# Antibody Recognition of a Response Regulatory Domain

The target is a response regulatory domain-containing protein from Alphaproteobacteria.

Target sequence: MSMILVVDDDPTVRMIAAEILTTAGHQVIEAADGDEALTLVAANAFDLVVLDMLMPNKDGLETIVELRRARPQIRILAISSGGRMDASQLLRMALVFGADETMAKPLRSEAFSEAVSRLLSRAGVEPDPKSVAAELSAAPGVRGRSF

Starting antibody Fv, heavy then light chain, each numbered sequentially from its own first residue: VH: EVQLVQSGAEVKKPGASVKVSCKASGYRIRLSIMYWVRQAPGQGLEWIGEIFRVIDVTNFNEKFKSRATLTVDTSTSTAYLELSSLRSEDTAVYYCARGSGFRYWGQGTLVTVSS VL: DIQMTQSPSSLSASVGDRVTITCKASQNINSKLAWFQQKPGKAPKGLIRSASTLQSGVPSRFSGSGSGTDFTLTISSLQPEDFATYYCQQDKSSPLTFGQGTKVEIK

Predicted complex (target, then binder):
């Protein structure tokens, strides 16, 4: 059982996400934008934030930056349908700014539950150095640096 | 506190260009979408386009795409709309607005195009 | 393009009246609809986002409802400061489009 914050300006998305997570035995608090989310995070200990990238008042990227400054250990699942913006570009930038995983909307129950379980079980886990080294050695310039 | 302060009114002749500025404070301008909207006298609102500097995305209403340029100068926290090949139909108040949901708006810049 | 049609284009009302403005989208926009208030000579002011979410600082007499193609803005008890023009706007797809506006005038 974990405390999860769901941040999305779409009340239908919040309701669907909350239903899935509550059925899995988690406590869920909802926020409609990044400002509300940061207020709640200042007052509560959350294990995971599910965060929409395009929101009024404070966008998801700015929210990720402030979450990482305020709560370095919090897990962040960034979500986006993209709409007018390319979802893949937004979600890539979410990872650059410190999201732990990304997922495109619409949220599918089994994939969403699995991602949440994975993030909650990995809290505080650093990247595997062996995995990173393997990806770097596939690039020509990185291959020249022997360890 | 988020504030958007726009440049002053402009009078232009047909065929000229105009560059409207929007100085942002109270947030990181490159991490939020900046929208541009205009309103002709006595008319409704028309979306011109948007810029999201951090991912280098600019989207335009097709109507303006060939004549409009959107930029952001992060060092001065200022967004710019440049509109070229002006016509009398371009006479309007031009607004910048911030973020999804358009909560914060600049005060508007009147651009008058007359011969 | 998604066309947004507001009804009525204008109305006259008295302080204390319940006012209802409708907005119809030419295609399904889910809940990607916002409402704005504009007074003469001023920039628009956001009232409602995502069809029904009240913007911070907006009085509770304002409410929004609907999804899909049919949306409603309601002012439960009209106040003197509410005489203005109201716009709906979709942000589902480009180009972003606004309704033509509904002017609310004192009777």
């Amino acid at each position: 059982m974990s405390m999860i914050l769901v941040v999305d300006d779409d009340p239908t998305v919040r309701m669907i996400a909350a239903e899935i997570l509550t059925t899995a035995g988690h406590q869920v608090i909802e926020a409609a934008d990044g400002d509300e989310a940061l207020t709640l995070v200042a007052a509560n200990a959350f294990d995971l934030v599910v965060l929409d990238m395009l929101m009024p008042n404070k966008d998801g990227l700015e929210t990720i930056v402030e979450l990482r400054r305020a709560r370095p250990q919090i897990r962040i699942l960034a979500i986006s349908s993209g709409g007018r913006m390319d979802a893949s570009q937004l979600l890539r930038m979410a990872l650059v700014f410190g999201a732990d995983e990304t997922m495109a909307k619409p949220l599918r129950s089994e994939a969403f539950s699995e991602a949440v379980s994975r993030l909650l079980s990995r809290a505080g886990v650093e990247p595997d150095p062996k995995s990173v080294a393997a990806e770097l050695s596939a690039a020509p310039g990185v291959r020249g640096r022997s360890f | 506190e988020v504030q958007l302060v726009q440049s002053g009114a402009e009078v232009k002749k047909p065929g000229a260009s105009v560059k409207v500025s929007c100085k942002a404070s109270g947030y990181r301008i490159r991490l939020s979408i900046m929208y541009w909207v205009r309103q002709a006298p006595g008319q409704g609102l028309e979306w011109i386009g948007e810029i999201f500097r951090v991912i280098d995305v600019t989207n335009f209403n097709e109507k303006f795409k060939s004549r409009a340029t959107l930029t952001v100068d992060t060092s001065t926290s200022t967004a710019y709309l440049e509109l070229s090949s002006l016509r009398s139909e371009d006479t309007a108040v031009y607004y910048c607005a911030r973020g999804s949901g358009f909560r914060y708006w600049g005060q508007g810049t009147l651009v008058t195009v007359s011969s | 393009d998604i066309q947004m049609t507001q009804s009525p284009s204008s109305l006259s009302a008295s302080v204390g009246d319940r006012v209802t403005i409708t907005c119809k989208a030419s295609q399904n926009i889910n809940s990607k609809l916002a409402w704005f208030q504009q007074k003469p000579g001023k920039a628009p002011k956001g009232l409602i986002r995502s069809a029904s979410t009240l913007q911070s600082g907006v009085p509770s007499r304002f409410s929004g409802s609907g999804s899909g193609t049919d949306f409603t803005l309601t002012i439960s008890s009209l106040q003197p400061e509410d005489f203005a023009t109201y716009y709906c706007q979709q942000d589902k797809s480009s180009p972003l489009t606004f309704g033509q506006g509904t002017k609310v005038e004192i009777k």

Nothing here was measured in a laboratory: the structures are models, and each effect was called from a structure prediction model's score for the interface.

## Asp9, Arg84 and Glu62 of the target

The first trial combined heavy p.Tyr27Trp/p.Tyr104Asp with light p.Ser50Gln. Heavy Tyr27 and Tyr104 had only marginal contact with target Glu62 and Asn57, while the light Ser50 side chain hydrogen-bonded to both the backbone and side chain of target Asp9. The combination is predicted to be deleterious, and the starting design remained the working design. None of the new side chains was placed reliably. The larger Gln50 may have disturbed a snug polar contact, but the three mutations were not separated.

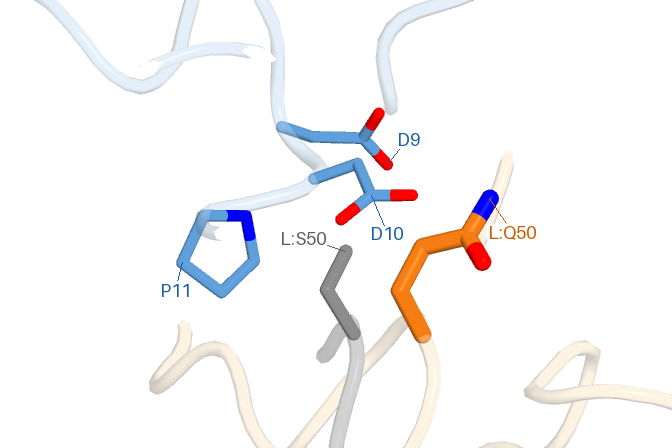
Light p.Ser50Gln near target Asp9, Asp10 and Pro11, with the old side chain in gray, the new one in orange and target residues in blue. The close-ups each come from a single predicted structure, whose polar contacts are dashed; the discussion ignores those that don't recur across predictions.

Next came heavy p.Glu50Gln/p.Gly101His. Glu50, in CDR-H2, formed a salt bridge with target Arg84 and packed against Met85; Gly101, in CDR-H3, only grazed Pro56. The pair is predicted to bind worse and was dropped. Its contacts could not be read with confidence. Glutamine is close to glutamate in size but lacks its charge, so a lost salt bridge is a reasonable suspicion, though His101 may have contributed.

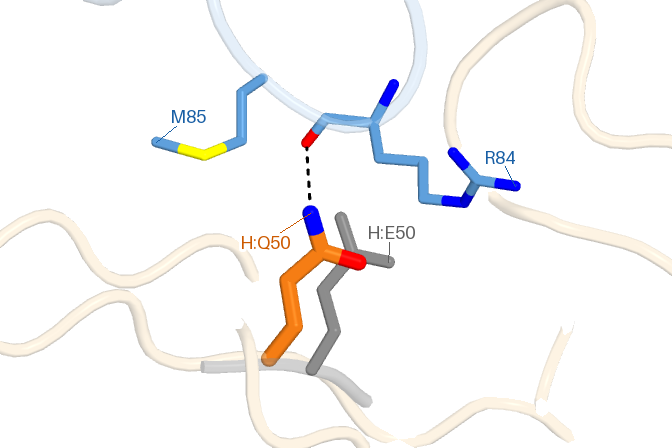
Heavy p.Glu50Gln beside target Arg84 and Met85.

Heavy p.Arg98Ile was tried alone. The Arg98 side chain, in CDR-H3, hydrogen-bonded to the backbone of target Asn57 and formed a salt bridge with Glu62. With isoleucine, the modelled interaction gets weaker, so Arg98 stayed. The new pose was uncertain, but isoleucine can make neither of those polar contacts, which probably accounts for the loss.

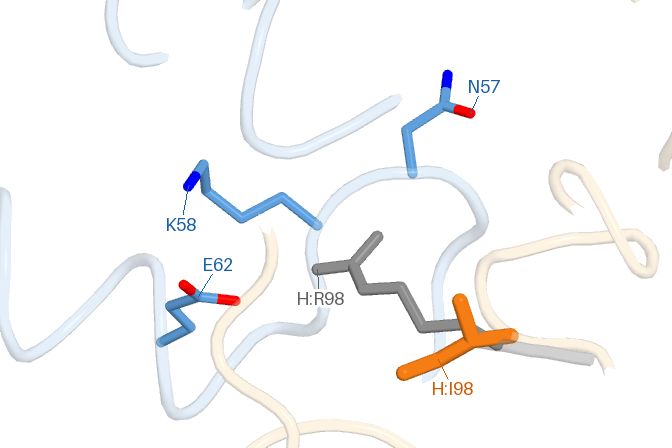
Heavy p.Arg98Ile laid onto the earlier design's pose, near target Asn57, Lys58 and Glu62.

The light chain was altered by p.Asp91Gly, also alone. Asp91, in CDR-L3, offered a backbone hydrogen bond to target Arg84. The mutation is computed to be unfavorable, and aspartate was kept. No dependable new contact emerged. Glycine still has a backbone, so the recorded bond does not by itself explain the result; loss of a negative charge near Arg84 is one possibility.

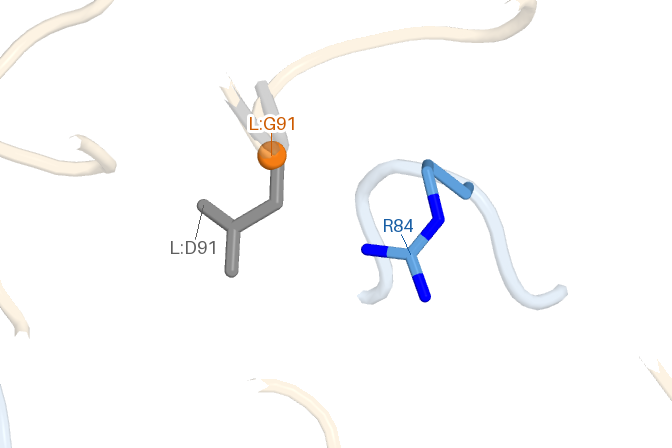
Light p.Asp91Gly laid onto the earlier design's pose, beside target Arg84.

## Arg84 and the acidic residues near Asp33

Heavy p.Glu50Tyr returned to the salt bridge with target Arg84 and the packing on Met85, this time as a single change. It is predicted to bind worse, and Glu50 was retained. The model did not settle on a trustworthy arrangement for Tyr50. Tyrosine is large and aromatic but carries no negative charge to pair with Arg84, the likely reason for the decline.

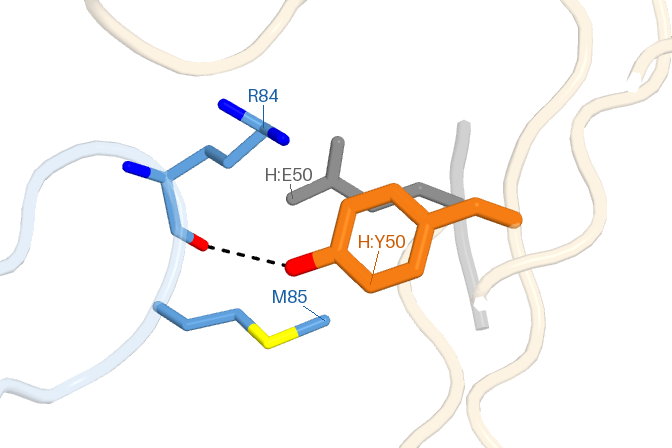
Heavy p.Glu50Tyr beside target Arg84 and Met85.

Heavy p.Ile33Phe was then paired with light p.Arg49Ile. Ile33, in CDR-H1, made a backbone hydrogen bond to target Asp59 and packed on Met85. Light Arg49, a framework residue, formed a salt bridge with Asp33 and packed against Pro56. Together the mutations are expected to hurt, and neither was adopted. The new contacts were unclear. Ile49 cannot pair with an acid, but the share due to Phe33 is unknown.

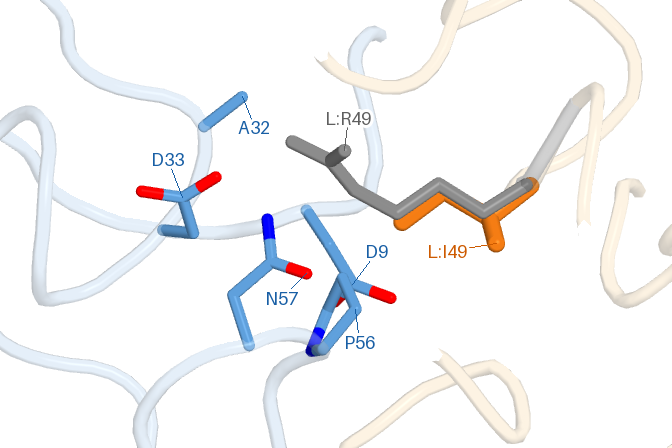
Light p.Arg49Ile laid onto the earlier design's pose, near target Asp9, Ala32, Asp33, Pro56 and Asn57.

A single light-chain mutation followed, p.Leu96Gln. Leu96, in CDR-L3, rested against target Arg84. The change is predicted to be beneficial, and Gln96 entered the working design. It still packed on Arg84, while the whole pose shifted: heavy Leu31 gained contact with Val65 and light Arg49 a salt bridge with Glu36, but heavy Ser32 lost its hydrogen bond to Asp59 and heavy Arg98 came near the like-charged Lys58. A polar side chain may suit the charged arginine better than leucine did.

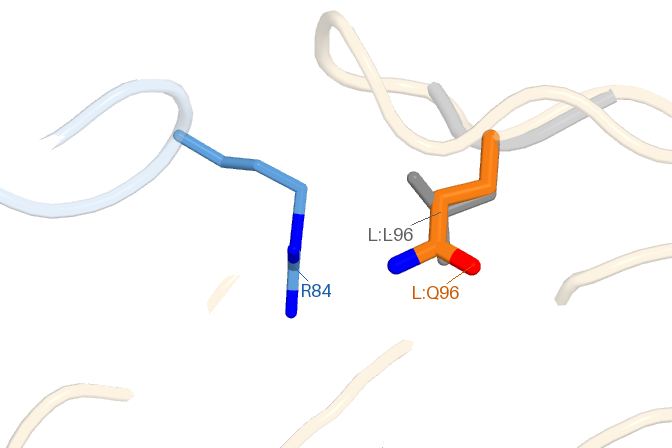
Light p.Leu96Gln at target Arg84, with the old binder laid onto the new pose.

## The heavy-chain CDR-H1 and its neighbors

The next trial joined heavy p.Arg30Phe/p.Ile33Phe/p.Phe52Ile. In the working design, Arg30 packed on target Val142, Ile33 on Met85, and Phe52, in CDR-H2, on Leu61, Met85 and Leu90. The triple mutant is predicted to bind far worse, so all three were discarded. No reliable contacts replaced the old ones. Isoleucine is smaller than phenylalanine and may fill the space at position 52 less well, but the harm cannot be assigned to one residue.

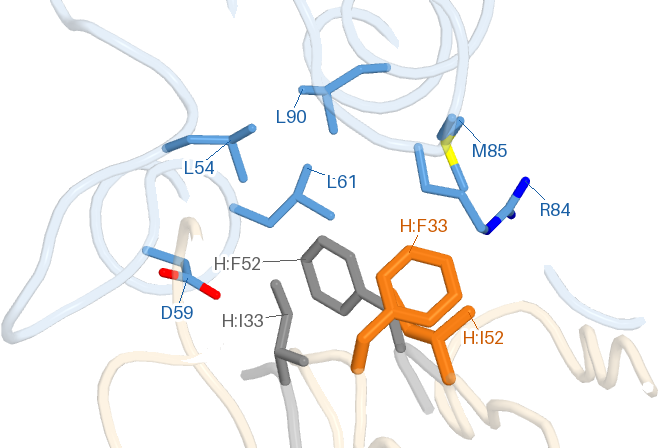
Heavy p.Ile33Phe and p.Phe52Ile among target Leu54, Asp59, Leu61, Arg84, Met85 and Leu90.

Heavy p.Arg30Tyr/p.Ser32Ala/p.Ile33Asn took a different route through the same loop. Arg30 and Ile33 touched target Val142 and Met85 as before, and Ser32 lay at the fringe of Asp59 and Glu62. This set is computed to be unfavorable and was not carried forward. The modelled positions were too uncertain to interpret. Polar Asn33 may pack less well against Met85, though three simultaneous changes leave that open.

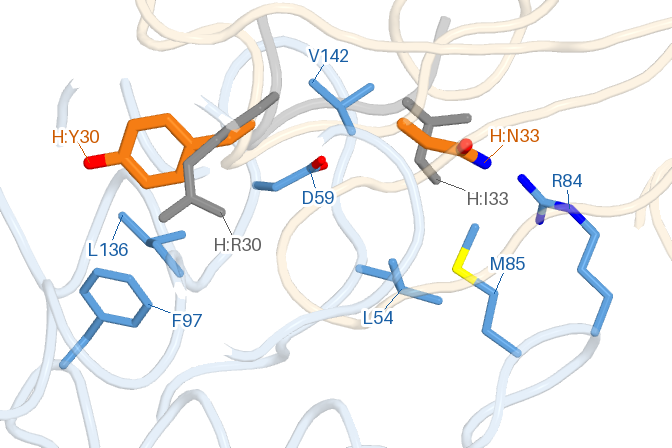
Heavy p.Arg30Tyr and p.Ile33Asn near target Leu54, Asp59, Arg84, Met85, Phe97, Leu136 and Val142.

Heavy p.Arg30Phe/p.Gly99Asn linked CDR-H1 with CDR-H3. Arg30 still packed on target Val142, whereas Gly99 had no lasting contact. With both mutations the modelled interaction gets stronger, and both joined the working design. Phe30 packed on Phe147; the Asn99 side chain hydrogen-bonded to the backbones of Met55 and Asn57 and packed on Pro56 and Asn57. Light Ser50 also came to rest on Asp9. Asparagine brings a polar side chain that glycine lacks, a likely source of help, but the two changes were not tested apart.

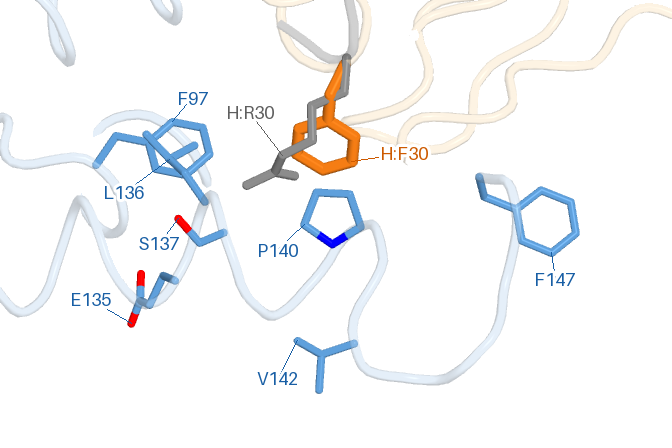
Heavy p.Arg30Phe near target Phe97, Glu135, Leu136, Ser137, Pro140, Val142 and Phe147.

In heavy p.Arg28Ser/p.Leu31Met, the first residue replaced sat close to the like-charged target Arg69, and the second packed on Glu62, Val65 and Phe97. The pair is predicted to be neutral, and the working design was left unchanged. Ser28 made slight contact with Glu62, Met31 packed on Leu61, Glu62 and Phe97, and heavy Ser32 gained a hydrogen bond to Glu62. Leucine and methionine are both hydrophobic, which may be why the exchange mattered little.

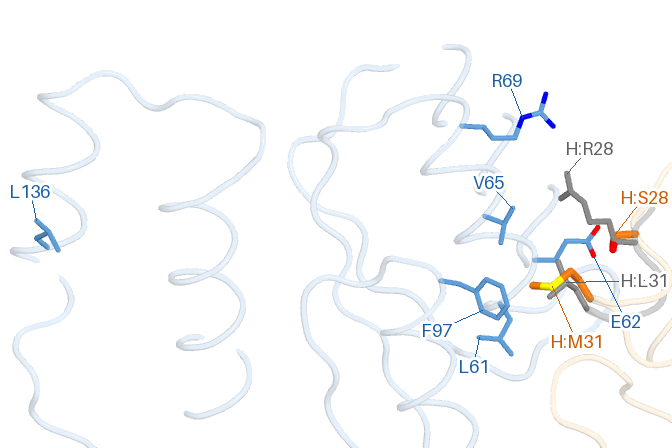
Heavy p.Leu31Met and p.Arg28Ser near target Leu61, Glu62, Val65, Arg69, Phe97 and Leu136.

Heavy p.Ile33Trp/p.Glu50Asp changed the residue packed on target Met85 and the one bridging to Arg84. The combination is expected to hurt and was set aside. Trp33 reached both Arg84 and Met85, but Asp50 kept only a faint contact with Arg84. Light Asp91 exchanged its backbone hydrogen bond to Arg84 for a salt bridge, heavy Ile55 lost its backbone bond to Gln89, and heavy Arg53 approached the like-charged Arg145. Aspartate keeps the charge on a shorter side chain, which may not reach as well.

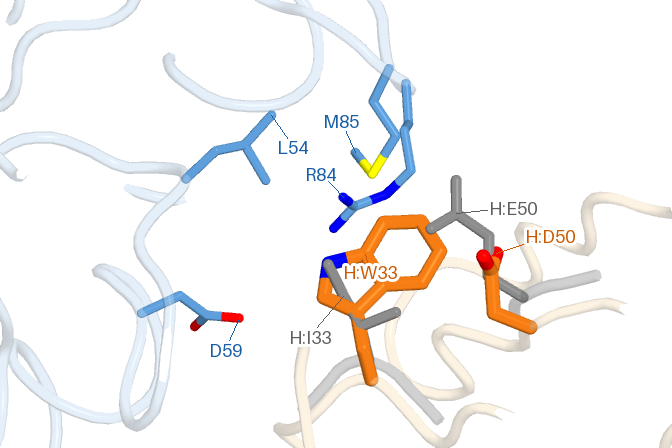
Heavy p.Ile33Trp and p.Glu50Asp near target Leu54, Asp59, Arg84 and Met85.

## From CDR-H2 to the light-chain loops

Heavy p.Ile55Trp/p.Asn99Tyr was combined with light p.Asp91Glu. Ile55 made a backbone hydrogen bond to target Gln89 and packed on Gln89 and Met93; Asn99 held the loop from Met55 to Asn57; light Asp91 gave Arg84 its backbone bond. The trio is predicted to be strongly deleterious, and none was kept. No firm new contacts could be identified. Trp55 and Tyr99 are much bulkier than their predecessors and may have crowded the interface, although Glu91 could also have contributed.

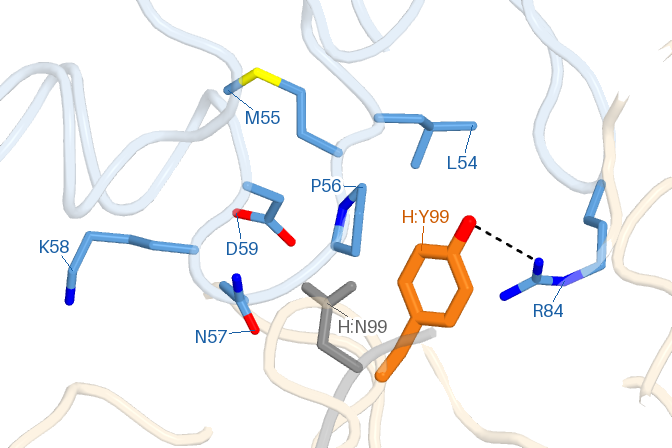
Heavy p.Asn99Tyr near target Leu54, Met55, Pro56, Asn57, Lys58, Asp59 and Arg84.

A subtler hydrophobic change, heavy p.Ile55Val, was made with light p.Gln96Arg. Ile55 had the contacts just described, and Gln96 now lay only at the margin of target Arg84. The pair is predicted to bind worse, and the working design stood. Val55 preserved every listed contact of isoleucine, while Arg96 packed on Arg84 with like charges close together. Repulsion there is the more plausible cause, but the mutations were not isolated.

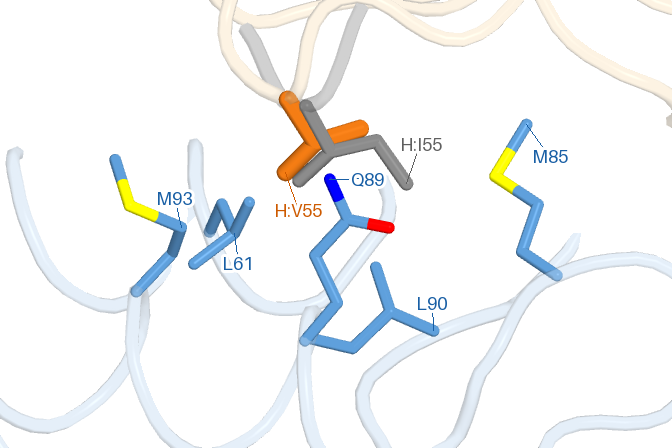
Heavy p.Ile55Val near target Leu61, Met85, Gln89, Leu90 and Met93.

Light p.Ser31Tyr/p.Ser93Gly/p.Gln96Asp changed CDR-L1 and CDR-L3 together. Ser31 had slight contact with target Pro11; Ser93 and Gln96 were peripheral to Arg84. The trio is computed to be favorable, and all three mutations entered the working design. Tyr31 hydrogen-bonded to Asp9 and packed on Asp9, Asp10 and Pro11, Gly93 gave Arg84 a backbone hydrogen bond, and Asp96 formed a salt bridge with it. Light Arg49 also packed on Asp33. In exchange, heavy Arg103 lost packing on Asn57, light Ser50 its packing on Asp9, and light Asp91 its backbone bond. Opposite charges at Arg84 probably helped, but the individual shares are unknown.

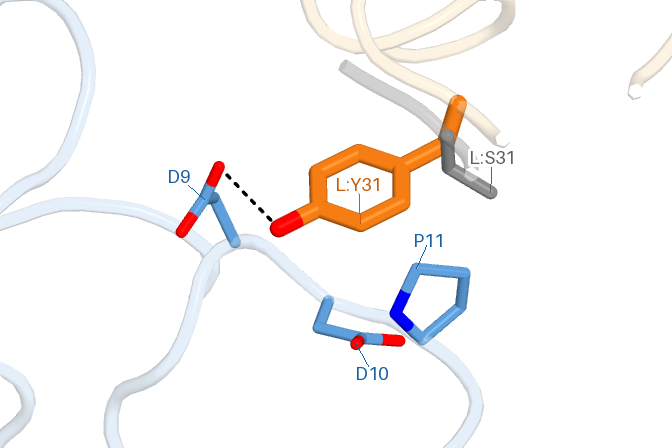
Light p.Ser31Tyr near target Asp9, Asp10 and Pro11.

## Met85, Asp59 and Asn57 of the target

Heavy p.Ile33His/p.Phe52Tyr/p.Ile55Leu altered three neighbors. Ile33 packed on target Met85; Phe52 on Leu61, Met85 and Leu90; Ile55 on Met85, Gln89, Leu90 and Met93, with its backbone bond to Gln89. The predicted effect is essentially nil, and the working design was unchanged. His33 added a hydrogen bond to Asp59, Tyr52 kept only Met85, and Leu55 kept all but Met85. Heavy Arg103 again packed on Asn57, and light Asp91 regained its backbone bond to Arg84. Polar gains may have offset the lost hydrophobic packing.

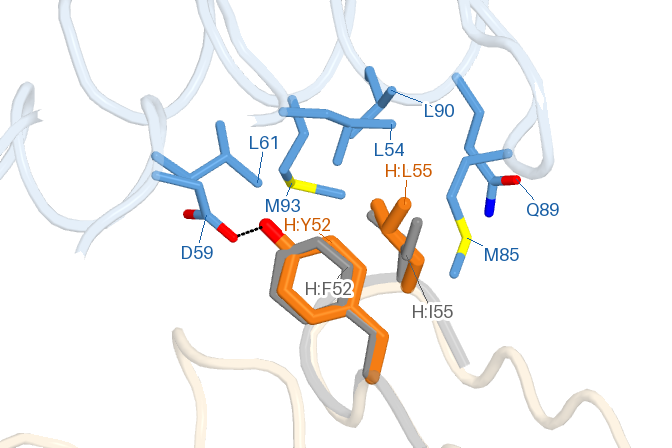
Heavy p.Ile55Leu and p.Phe52Tyr near target Leu54, Asp59, Leu61, Met85, Gln89, Leu90 and Met93.

Heavy p.Ile33Pro/p.Asn99Ser paired the Met85 contact with CDR-H3. By now the Asn99 side chain hydrogen-bonded to the backbone of target Asn57 and to Asp59, and packed on Asn57. The double mutant is predicted to bind worse, and neither change was accepted. Pro33 packed on Asp59 instead of Met85; Ser99 kept Asp59 and its packing on Asn57 but not the bond to that residue's backbone. Heavy Tyr104 gained a hydrogen bond to Asp35. The shorter serine may reach less of the loop, though Pro33 confounds the reading.

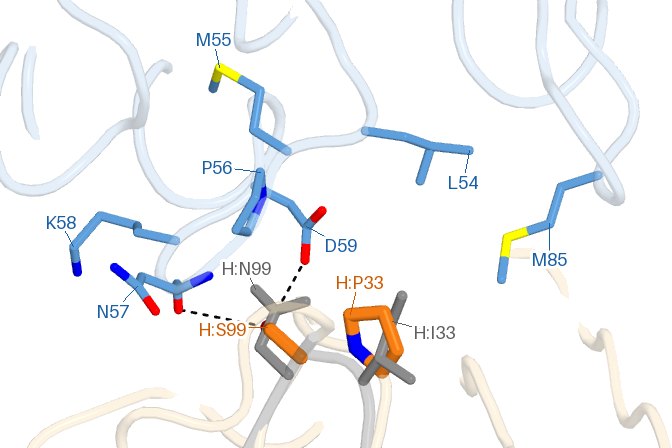
Heavy p.Asn99Ser and p.Ile33Pro near target Leu54, Met55, Pro56, Asn57, Lys58, Asp59 and Met85.

The best design overall therefore carries heavy p.Arg30Phe/p.Gly99Asn and light p.Ser31Tyr/p.Ser93Gly/p.Gln96Asp, and is predicted to bind far better than the starting design.

Final design, heavy then light chain: VH: EVQLVQSGAEVKKPGASVKVSCKASGYRIFLSIMYWVRQAPGQGLEWIGEIFRVIDVTNFNEKFKSRATLTVDTSTSTAYLELSSLRSEDTAVYYCARNSGFRYWGQGTLVTVSS VL: DIQMTQSPSSLSASVGDRVTITCKASQNINYKLAWFQQKPGKAPKGLIRSASTLQSGVPSRFSGSGSGTDFTLTISSLQPEDFATYYCQQDKGSPDTFGQGTKVEIK

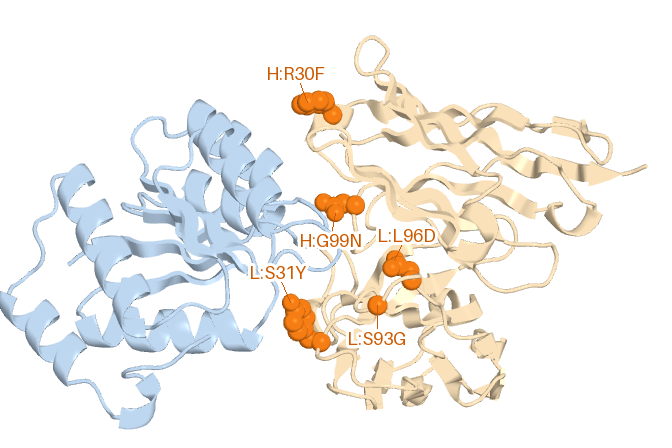
The whole final complex, with the target in pale blue, the binder in pale orange and the side chains that differ from the start as orange spheres.

## What this target wants from a binder

The predictions favor negative charge around target Arg84. Heavy Glu50 is the clearest case: tyrosine alone was unfavorable, and the trials containing glutamine or aspartate also declined. At light position 96, glutamine improved on leucine by itself; aspartate came with a further gain and arginine with a loss, both in combinations. Light Asp91 also appears worth keeping.

Heavy Arg98 should stay basic, to serve Glu62 and the backbone of Asn57. Light Arg49 suits acidic Asp33 and Glu36, though its replacement was tested only alongside another change. Asparagine at heavy 99 is favored for the Asn57 loop, with tyrosine and serine both appearing in weaker combinations. Light Tyr31 offers an aromatic, polar contact for Asp9 and Pro11, but its own contribution was never isolated.

Heavy Leu31, Ile33, Phe52 and Ile55 cover the hydrophobic surface formed by Leu61, Met85, Leu90, Met93 and Phe97. Medium-sized hydrophobic residues are the safer choice at 31 and 55, and an aromatic at 52. At 33, phenylalanine, asparagine, tryptophan and proline all appeared in losing combinations, while histidine was tolerated in one. Phenylalanine at heavy 30 was part of both a strong loss and a gain, so its value depends on, or is hidden by, its companions.

What to avoid, on these predictions, is removing charge opposite Arg84 or Glu62, placing a basic residue against Arg84, and putting very bulky side chains at heavy 55 or 99.